A phenylalanine, set in a loop rich in aromatic and acidic residues, lies at the centre of the site studied here on the DUF1033 domain-containing protein from Granulicatella balaenopterae. The binder is a nanobody whose first and second complementarity-determining regions (CDR1 and CDR2) gather around this ring. All structures and effects on binding described here come from computation, and none has been measured.

Target sequence: MFQVKVMRGYSEPWWFFEDWQEDVINSQSYQGLATAKIAFNQLKEEYKVQFDHMKAKNNYCIAFWNDNDIEFCEECDDDVQIFTGILIVDQNNQLVIEKEVGEKSVKES

Starting nanobody: EVQLVESGGGLVQAGESLRLSCAASGSNISIYAMGWYRQPPGKQREGVAAISAAGRTSYAESVKGRFAISKANAKNTVYLQMNSLRPEDTAVYYCKVPRPLSDYWGQGTQVTVSS

Structure prediction before any mutation:
């Protein structure tokens, strides 16, 4: 069981701060990793069109943002960048990490 | 241009406490997520604790309940309170501010915990 999640907040999706699930604005479940990857890649392509910037921490954890999507942070006394993140997690809410590069055990047909 | 200076490391006995500081200059670091990392002897650097712009925190499992990250925005400084220290916490501790082109790291501060 895997979930493709969309997050929105003051931080990229890979920090996993306490209560990070409160930033989740959409979550969809998939029985298999292959179907979760397809759904993730579809969202990735949609968001590449909607947002000016993206940064990936690994294959299935990506942050998107527009420079003008900001919010005043009273604690900071300054404006903070808003990020939209997408990620795949397993049933334990652990990030799915692809080990493709340099791995000999992965066979290509 | 951001500059980060860590301080507060030293030699302590197991079970004791230390407080690390990461003082920043050159920009307001309160608007960024920030992290403490450590490199134990002979091992790769690993994440220890992080704090968001809004003050939310995360911790490596090995330090939960013992370490506390905090910040003082007026001082442009991030802290790591380390309680109940163990010999396996021995490492060089670094703070980091992520940036689009390159991350900024401090020079590190040595923490040594003897049993």

The phenylalanine is target Phe17. Numbering runs sequentially along each chain and follows no antibody scheme. Each round makes replacements in the baseline, the best nanobody so far, and is judged against it.

## Round 1: position 56

Arginine 56 to tryptophan alters a CDR2 residue that lies against target Phe17, hydrogen-bonds to the backbone of Glu18 and Asp19, and forms a salt bridge with Asp23. The variant ranks far worse and is dropped. It has no reliable placement on the target, probably because an indole cannot reproduce the charge and hydrogen bonding of arginine.

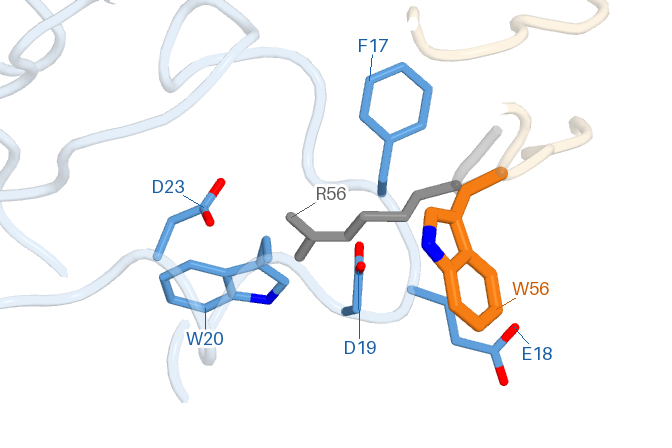
Arginine 56 to tryptophan, with the old side chain in gray, the new one in orange, and target Phe17, Glu18, Asp19 and Asp23 in blue. In every panel, a dashed line is a polar contact in that particular model; a bond that most other predictions lack is treated as absent in the text.

## Round 2: position 31

Isoleucine 31 to tyrosine changes a CDR1 side chain resting on target Cys76, Asp78 and Val80. Predicted binding is much weaker, so the starting design stays. The model finds no dependable binding mode, which suggests that this patch has too little room for an aromatic ring.

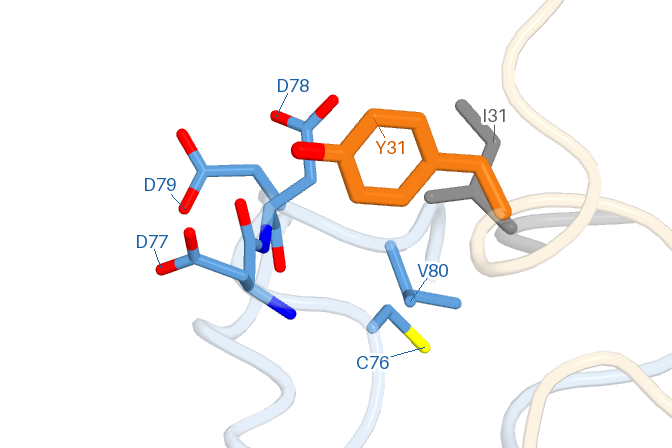
Isoleucine 31 to tyrosine, overlaid on the earlier design's pose beside target Cys76, Asp78 and Val80.

## Round 3: position 58

Serine 58 to asparagine lengthens a CDR2 residue that touches target Phe17. The modelled interaction gets stronger, and the variant becomes the baseline. Asn58 keeps that contact, reaches target Phe16 and hydrogen-bonds to the backbone of Trp15, while binder Arg56 adds packing against target Glu18. The amide probably reaches a main-chain partner too distant for serine.

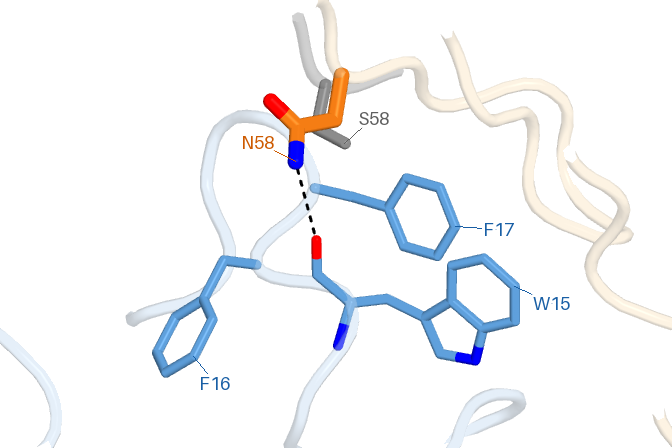
Serine 58 to asparagine, with target Trp15, Phe16 and Phe17.

## Round 4: position 34

Methionine 34 to valine shortens a CDR1 residue that only grazes target Trp15. The ranking is essentially unchanged, and the baseline stands. Val34 has no consistent target contact; binder Ala53 now meets target Tyr10, while binder Arg56 loses its packing against Glu18. The side chain at 34 seems to contribute little to the interface.

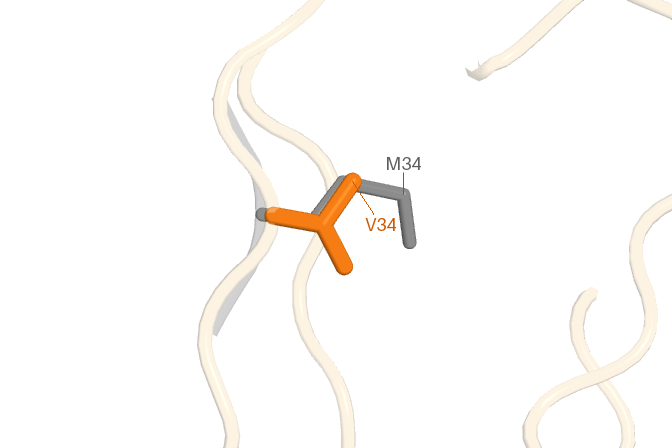
Methionine 34 to valine, with no target residue near enough to draw.

## Round 5: positions 31 and 52

Isoleucine 31 to tyrosine is paired with serine 52 to alanine. In this baseline, Ile31 contacts target Asp78 and Val80, and Ser52 in CDR2 contacts target Phe17. The pair ranks far worse and is discarded, with no trustworthy pose to inspect. Tyr31 alone causes a similar loss in round 2, so the effect of Ala52 cannot be read.

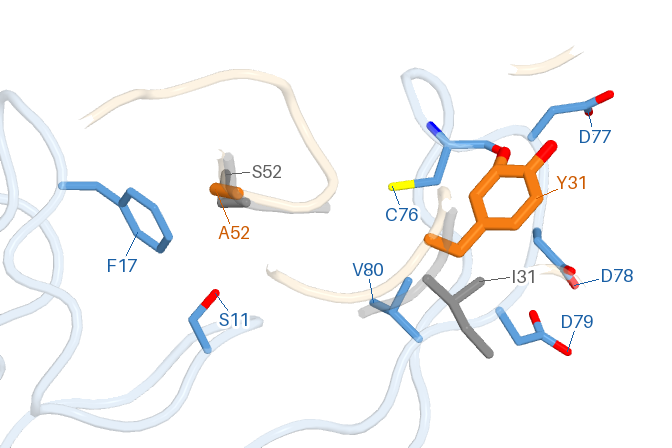
Isoleucine 31 to tyrosine and serine 52 to alanine, with target Phe17, Cys76, Asp78 and Val80.

## Round 6: position 33

Alanine 33 to leucine enlarges a CDR1 residue that sits against target Trp15 and Phe17. The modelled interaction gets much weaker, and alanine is retained. The variant cannot be placed with confidence. A methyl group probably lets the nanobody approach these rings closely, whereas leucine would hold it away.

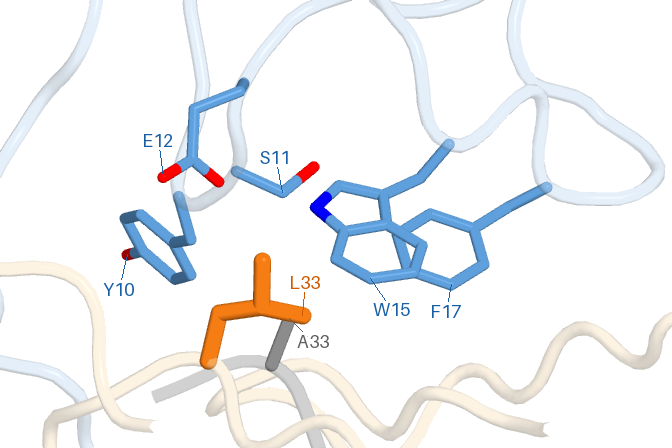
Alanine 33 to leucine, with target Tyr10, Trp15 and Phe17.

## Round 7: positions 51 and 58

Isoleucine 51 to tyrosine accompanies asparagine 58 to tyrosine, both in CDR2. Ile51 only brushes target Phe17, whereas Asn58 bonds to the target's Trp15 backbone and lies against Phe16 and Phe17. Predicted binding is far weaker, and neither replacement is kept. No convincing complex emerges. Loss of the amide's hydrogen bond or crowding by either ring could be responsible.

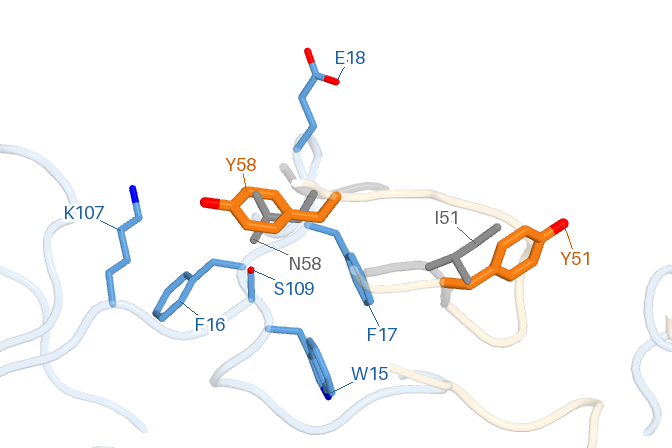
Isoleucine 51 to tyrosine and asparagine 58 to tyrosine, with target Trp15, Phe16, Phe17 and Glu18.

## Round 8: position 52

Serine 52 to tryptophan puts a large ring where a small CDR2 side chain meets target Phe17. This design ranks far worse and is set aside. Its position on the target is uncertain, plausibly because the indole needs space that Phe17 occupies.

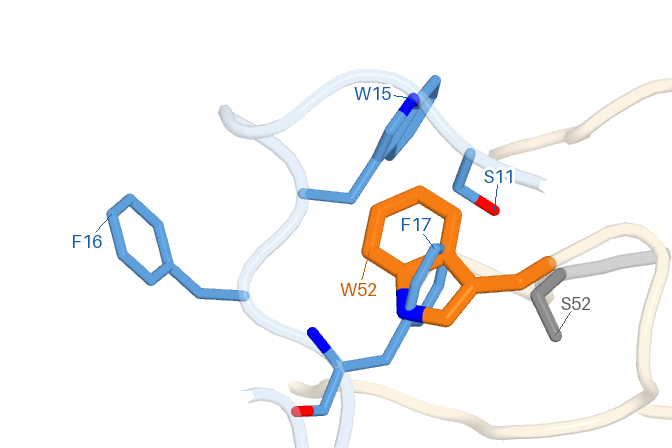
Serine 52 to tryptophan, overlaid on the earlier design's pose beside target Ser11, Trp15, Phe16 and Phe17.

## Round 9: position 56

Arginine 56 to histidine replaces the side chain that contacts target Phe17 and Glu18, bonds to the Glu18 and Asp19 backbone, and pairs with Asp23. Predicted binding is much weaker, so arginine remains. The model settles on no reliable arrangement. Histidine is shorter and mostly uncharged at neutral pH, and probably cannot sustain this polar network.

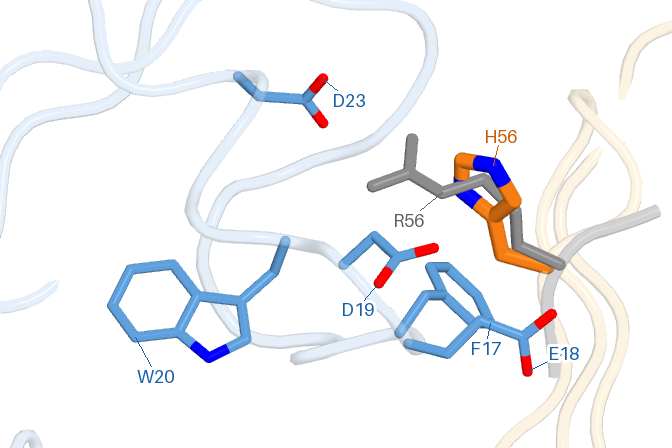
Arginine 56 to histidine, overlaid on the earlier design's pose beside target Phe17, Glu18, Asp19 and Asp23.

## Round 10: positions 53 and 102

Alanine 53 to proline in CDR2 comes with serine 102 to tyrosine in CDR3. Ala53 skims target Cys73, Glu75, Cys76 and Val80, and Ser102 has no stable target partner. The design ranks better, and both replacements enter the baseline. Pro53 rests against target Tyr10, while Tyr102 still makes no lasting contact. Proline suits aromatic faces and can stiffen a loop, making it the likelier contributor, but neither replacement is tested alone.

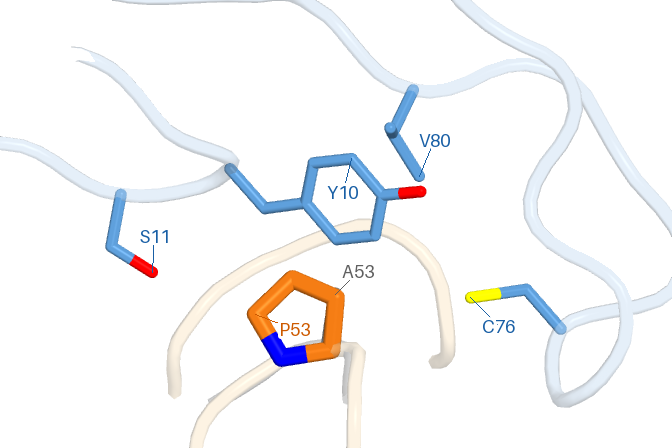
Alanine 53 to proline, with target Tyr10, Ser11, Cys76 and Val80.

## Round 11: position 56

Arginine 56 to aspartate reverses the charge of the residue that engages target Phe17, Asp23 and the backbone of Glu18 and Asp19. The modelled interaction gets weaker, and the baseline is unchanged. Asp56 still touches Phe17, but the hydrogen bonds and salt bridge are gone. Together with tryptophan and histidine, this suggests that the acidic stretch favors a long, positively charged donor.

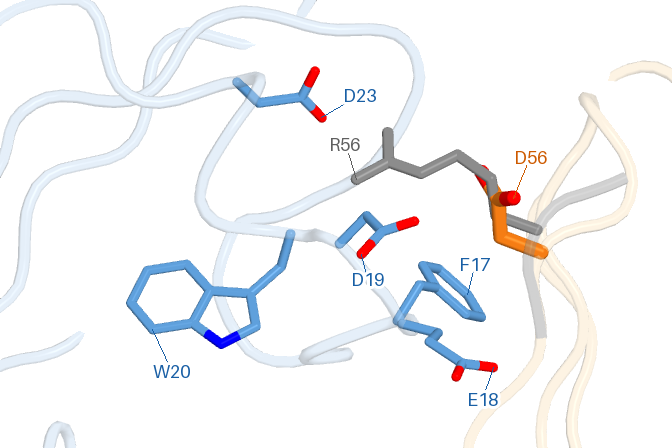
Arginine 56 to aspartate, with target Phe17, Glu18, Asp19 and Asp23.

## Round 12: position 98

Proline 98 to glutamate changes a CDR3 residue that leans on target Trp15. Predicted binding is much stronger, and this variant becomes the baseline. Glu98 keeps the Trp15 contact, hydrogen-bonds to target Trp14 and forms a salt bridge with target Lys57. Binder Pro100 also gains a backbone hydrogen bond to target Lys55 and contacts with Gln81 and Phe83. The new polar bonds, perhaps helped by a freer backbone, appear to outweigh the nearby like charge of target Glu12.

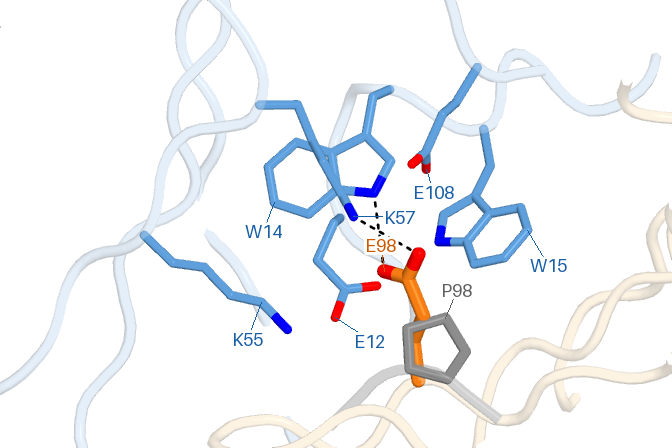
Proline 98 to glutamate, with target Glu12, Trp14, Trp15, Lys55 and Lys57.

## Round 13: position 31

Isoleucine 31 to threonine places a smaller, more polar residue at the contact with target Cys76, Asp78 and Val80. Predicted binding is about the same, and isoleucine stays. Thr31 preserves these contacts, although binder Asn28 loses its hydrogen bond to target Asp78. Unlike tyrosine, threonine shares isoleucine's compact, branched shape, which may explain the tolerance.

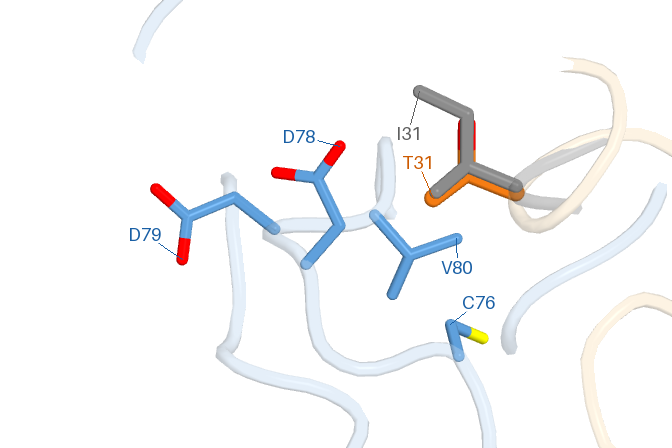
Isoleucine 31 to threonine, with target Cys76, Asp78 and Val80.

## Round 14: positions 58 and 103

Asparagine 58 to glutamate is combined with aspartate 103 to asparagine. Asn58 now bonds to the backbone of target Trp15 and Phe16 and touches Phe16 and Phe17; Asp103 in CDR3 pairs with target Lys57. The variant ranks far worse and is dropped. Glu58 keeps the packing without the hydrogen bonds, Asn103 merely grazes target Glu108, and binder Glu98 also loses its salt bridge to Lys57. Glutamate lacks an amide donor and asparagine lacks a charge, so either replacement could contribute.

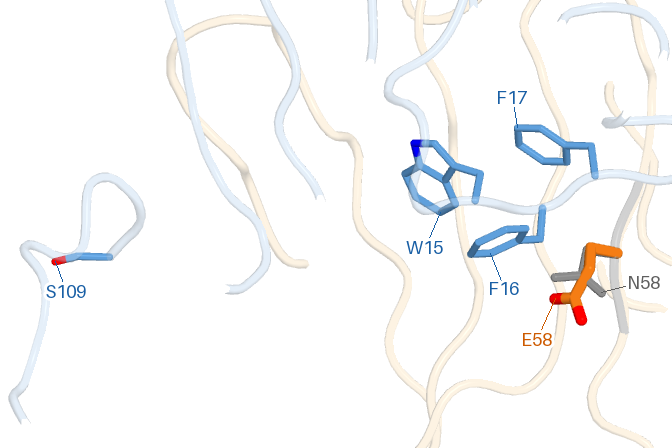
Asparagine 58 to glutamate, with target Trp15, Phe16 and Phe17.

## Round 15: position 96

Lysine 96 to asparagine removes a positive CDR3 charge lying close to target Lys57. The modelled interaction gets weaker, so lysine is kept. Asn96 has only marginal contact with target Trp15, while binder Glu98 and Asp103 gain salt bridges to target Lys55. These changes look favorable and do not explain the result.

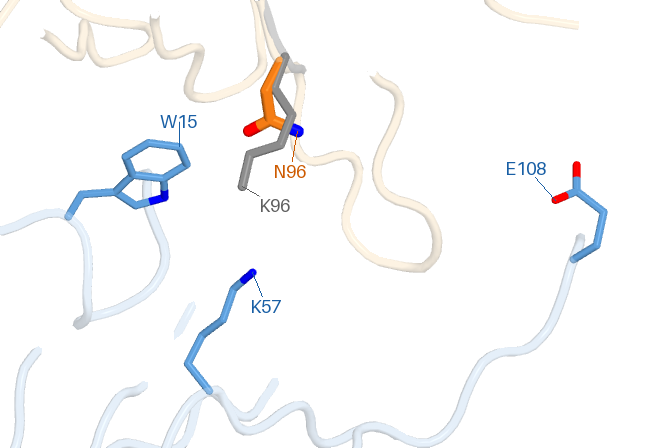
Lysine 96 to asparagine, with target Trp15, Lys57 and Glu108.

## Round 16: position 99

Arginine 99 to phenylalanine alters a CDR3 residue whose backbone hydrogen-bonds to target Lys55. The variant ranks about level with the baseline and is not adopted. Phe99 makes the same bond, presumably because a main-chain contact depends little on the side chain.

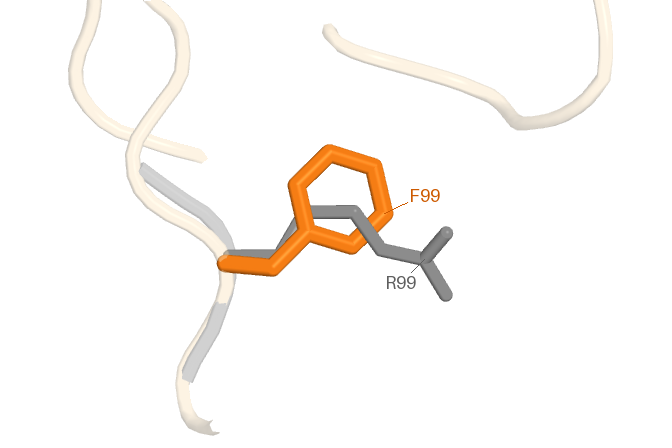
Arginine 99 to phenylalanine, with no target residue close enough to show.

## Round 17: positions 31 and 32

Isoleucine 31 to threonine is joined by tyrosine 32 to leucine in CDR1. Ile31 lies on target Cys76, Asp78 and Val80, whereas Tyr32 has no persistent target contact. Predicted binding is weaker, and the pair is discarded. Thr31 holds its contacts and Leu32 gains none, but binder Ala33 leaves target Phe17. Binder Arg99 and Pro100 lose their backbone bonds to target Lys55, which gains a salt bridge with binder Asp103. Since Thr31 alone is neutral, Leu32 is implicated, at least in this pairing; the tyrosine may brace the binding loops.

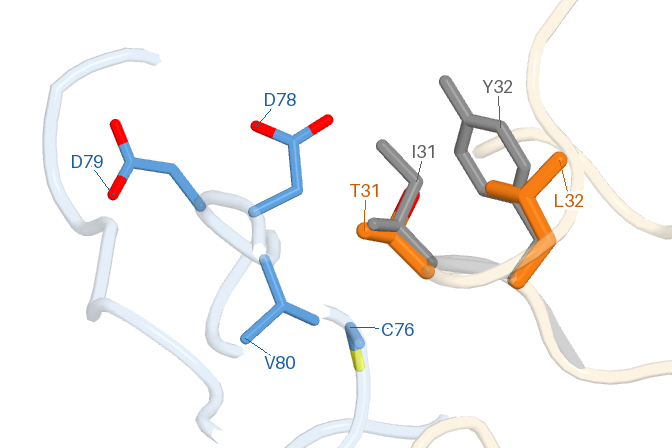
Isoleucine 31 to threonine and tyrosine 32 to leucine, with target Cys76, Asp78 and Val80.

## Round 18: positions 31 and 34

Isoleucine 31 to threonine and methionine 34 to valine alter, respectively, the contact with target Cys76, Asp78 and Val80 and a glancing one with Trp15. The ranking hardly moves, and the baseline stands. Both new residues keep those contacts, while binder Asn28 again loses its bond to target Asp78. Replacements tolerated separately also appear tolerated together here.

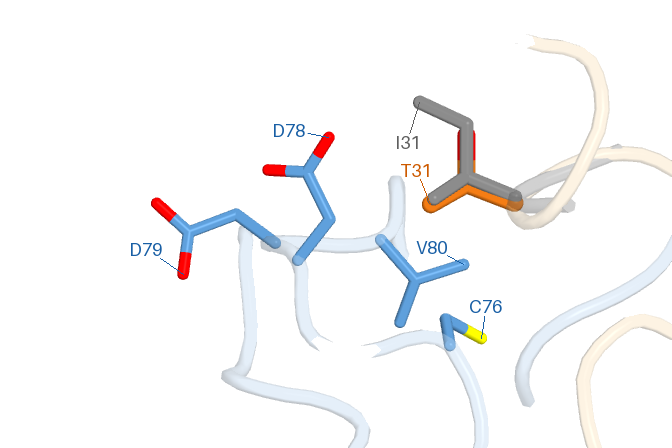
Isoleucine 31 to threonine, with target Cys76, Asp78, Asp79 and Val80.

## Round 19: position 34

Methionine 34 to valine is made alone in the current baseline, where methionine still only brushes target Trp15. The modelled interaction is about as strong as before, and methionine stays. Val34 has no regular target partner, again suggesting a minor role at the interface.

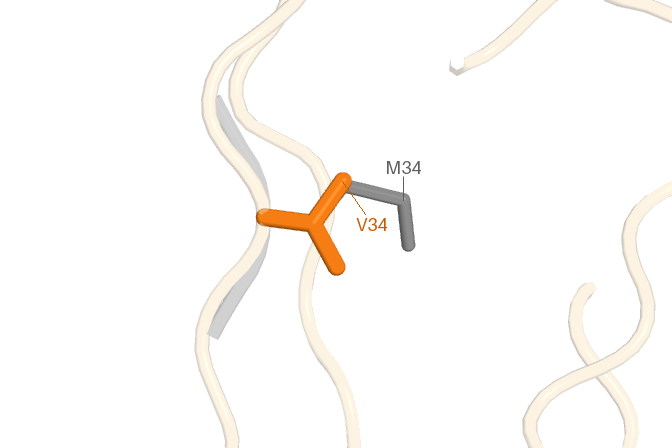
Methionine 34 to valine, with no target residue within drawing range.

## The resulting design

The best design is that of round 12, which ranks far better than the start and has a confidently predicted interface. It carries serine 58 to asparagine, alanine 53 to proline, serine 102 to tyrosine and proline 98 to glutamate.

Final nanobody: EVQLVESGGGLVQAGESLRLSCAASGSNISIYAMGWYRQPPGKQREGVAAISPAGRTNYAESVKGRFAISKANAKNTVYLQMNSLRPEDTAVYYCKVERPLYDYWGQGTQVTVSS

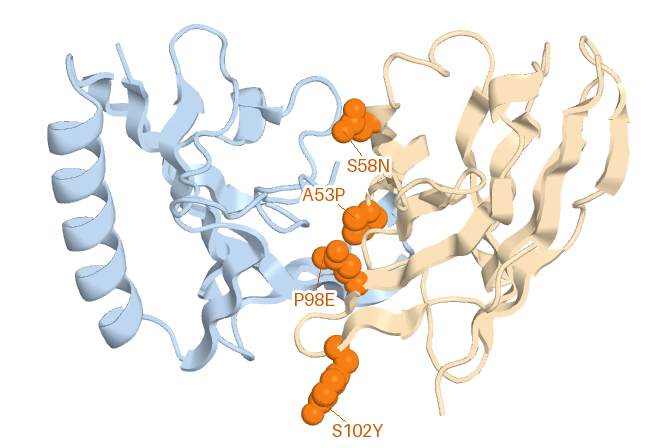
The whole final complex, with the target in pale blue, the binder in pale orange and side chains that differ from the start as orange spheres.

## What the target favors

The predictions favor a binder that fits closely around target Trp15 and Phe17 and bonds to the neighboring backbone. Small binder residues, Ala33, Ala50 and Ser52, line these rings. An amide at binder position 58 reaches the target main chain, and arginine at 56 links that main chain with target Asp23. Proline at 53 meets target Tyr10, although its benefit is seen only together with binder Tyr102.

In CDR3, the predictions favor glutamate at 98, facing target Trp14 and Lys57, with lysine retained at 96 and possibly aspartate at 103. In CDR1, a compact branched residue at 31 suits the patch around target Val80, and Tyr32 appears worth keeping despite its lack of steady contact. Binder positions 34 and 99 tolerate the replacements tried.

Predicted binding suffers with added bulk at binder positions 31, 33 and 52, with every tested substitute for Arg56, and with both paired replacements that remove Asn58.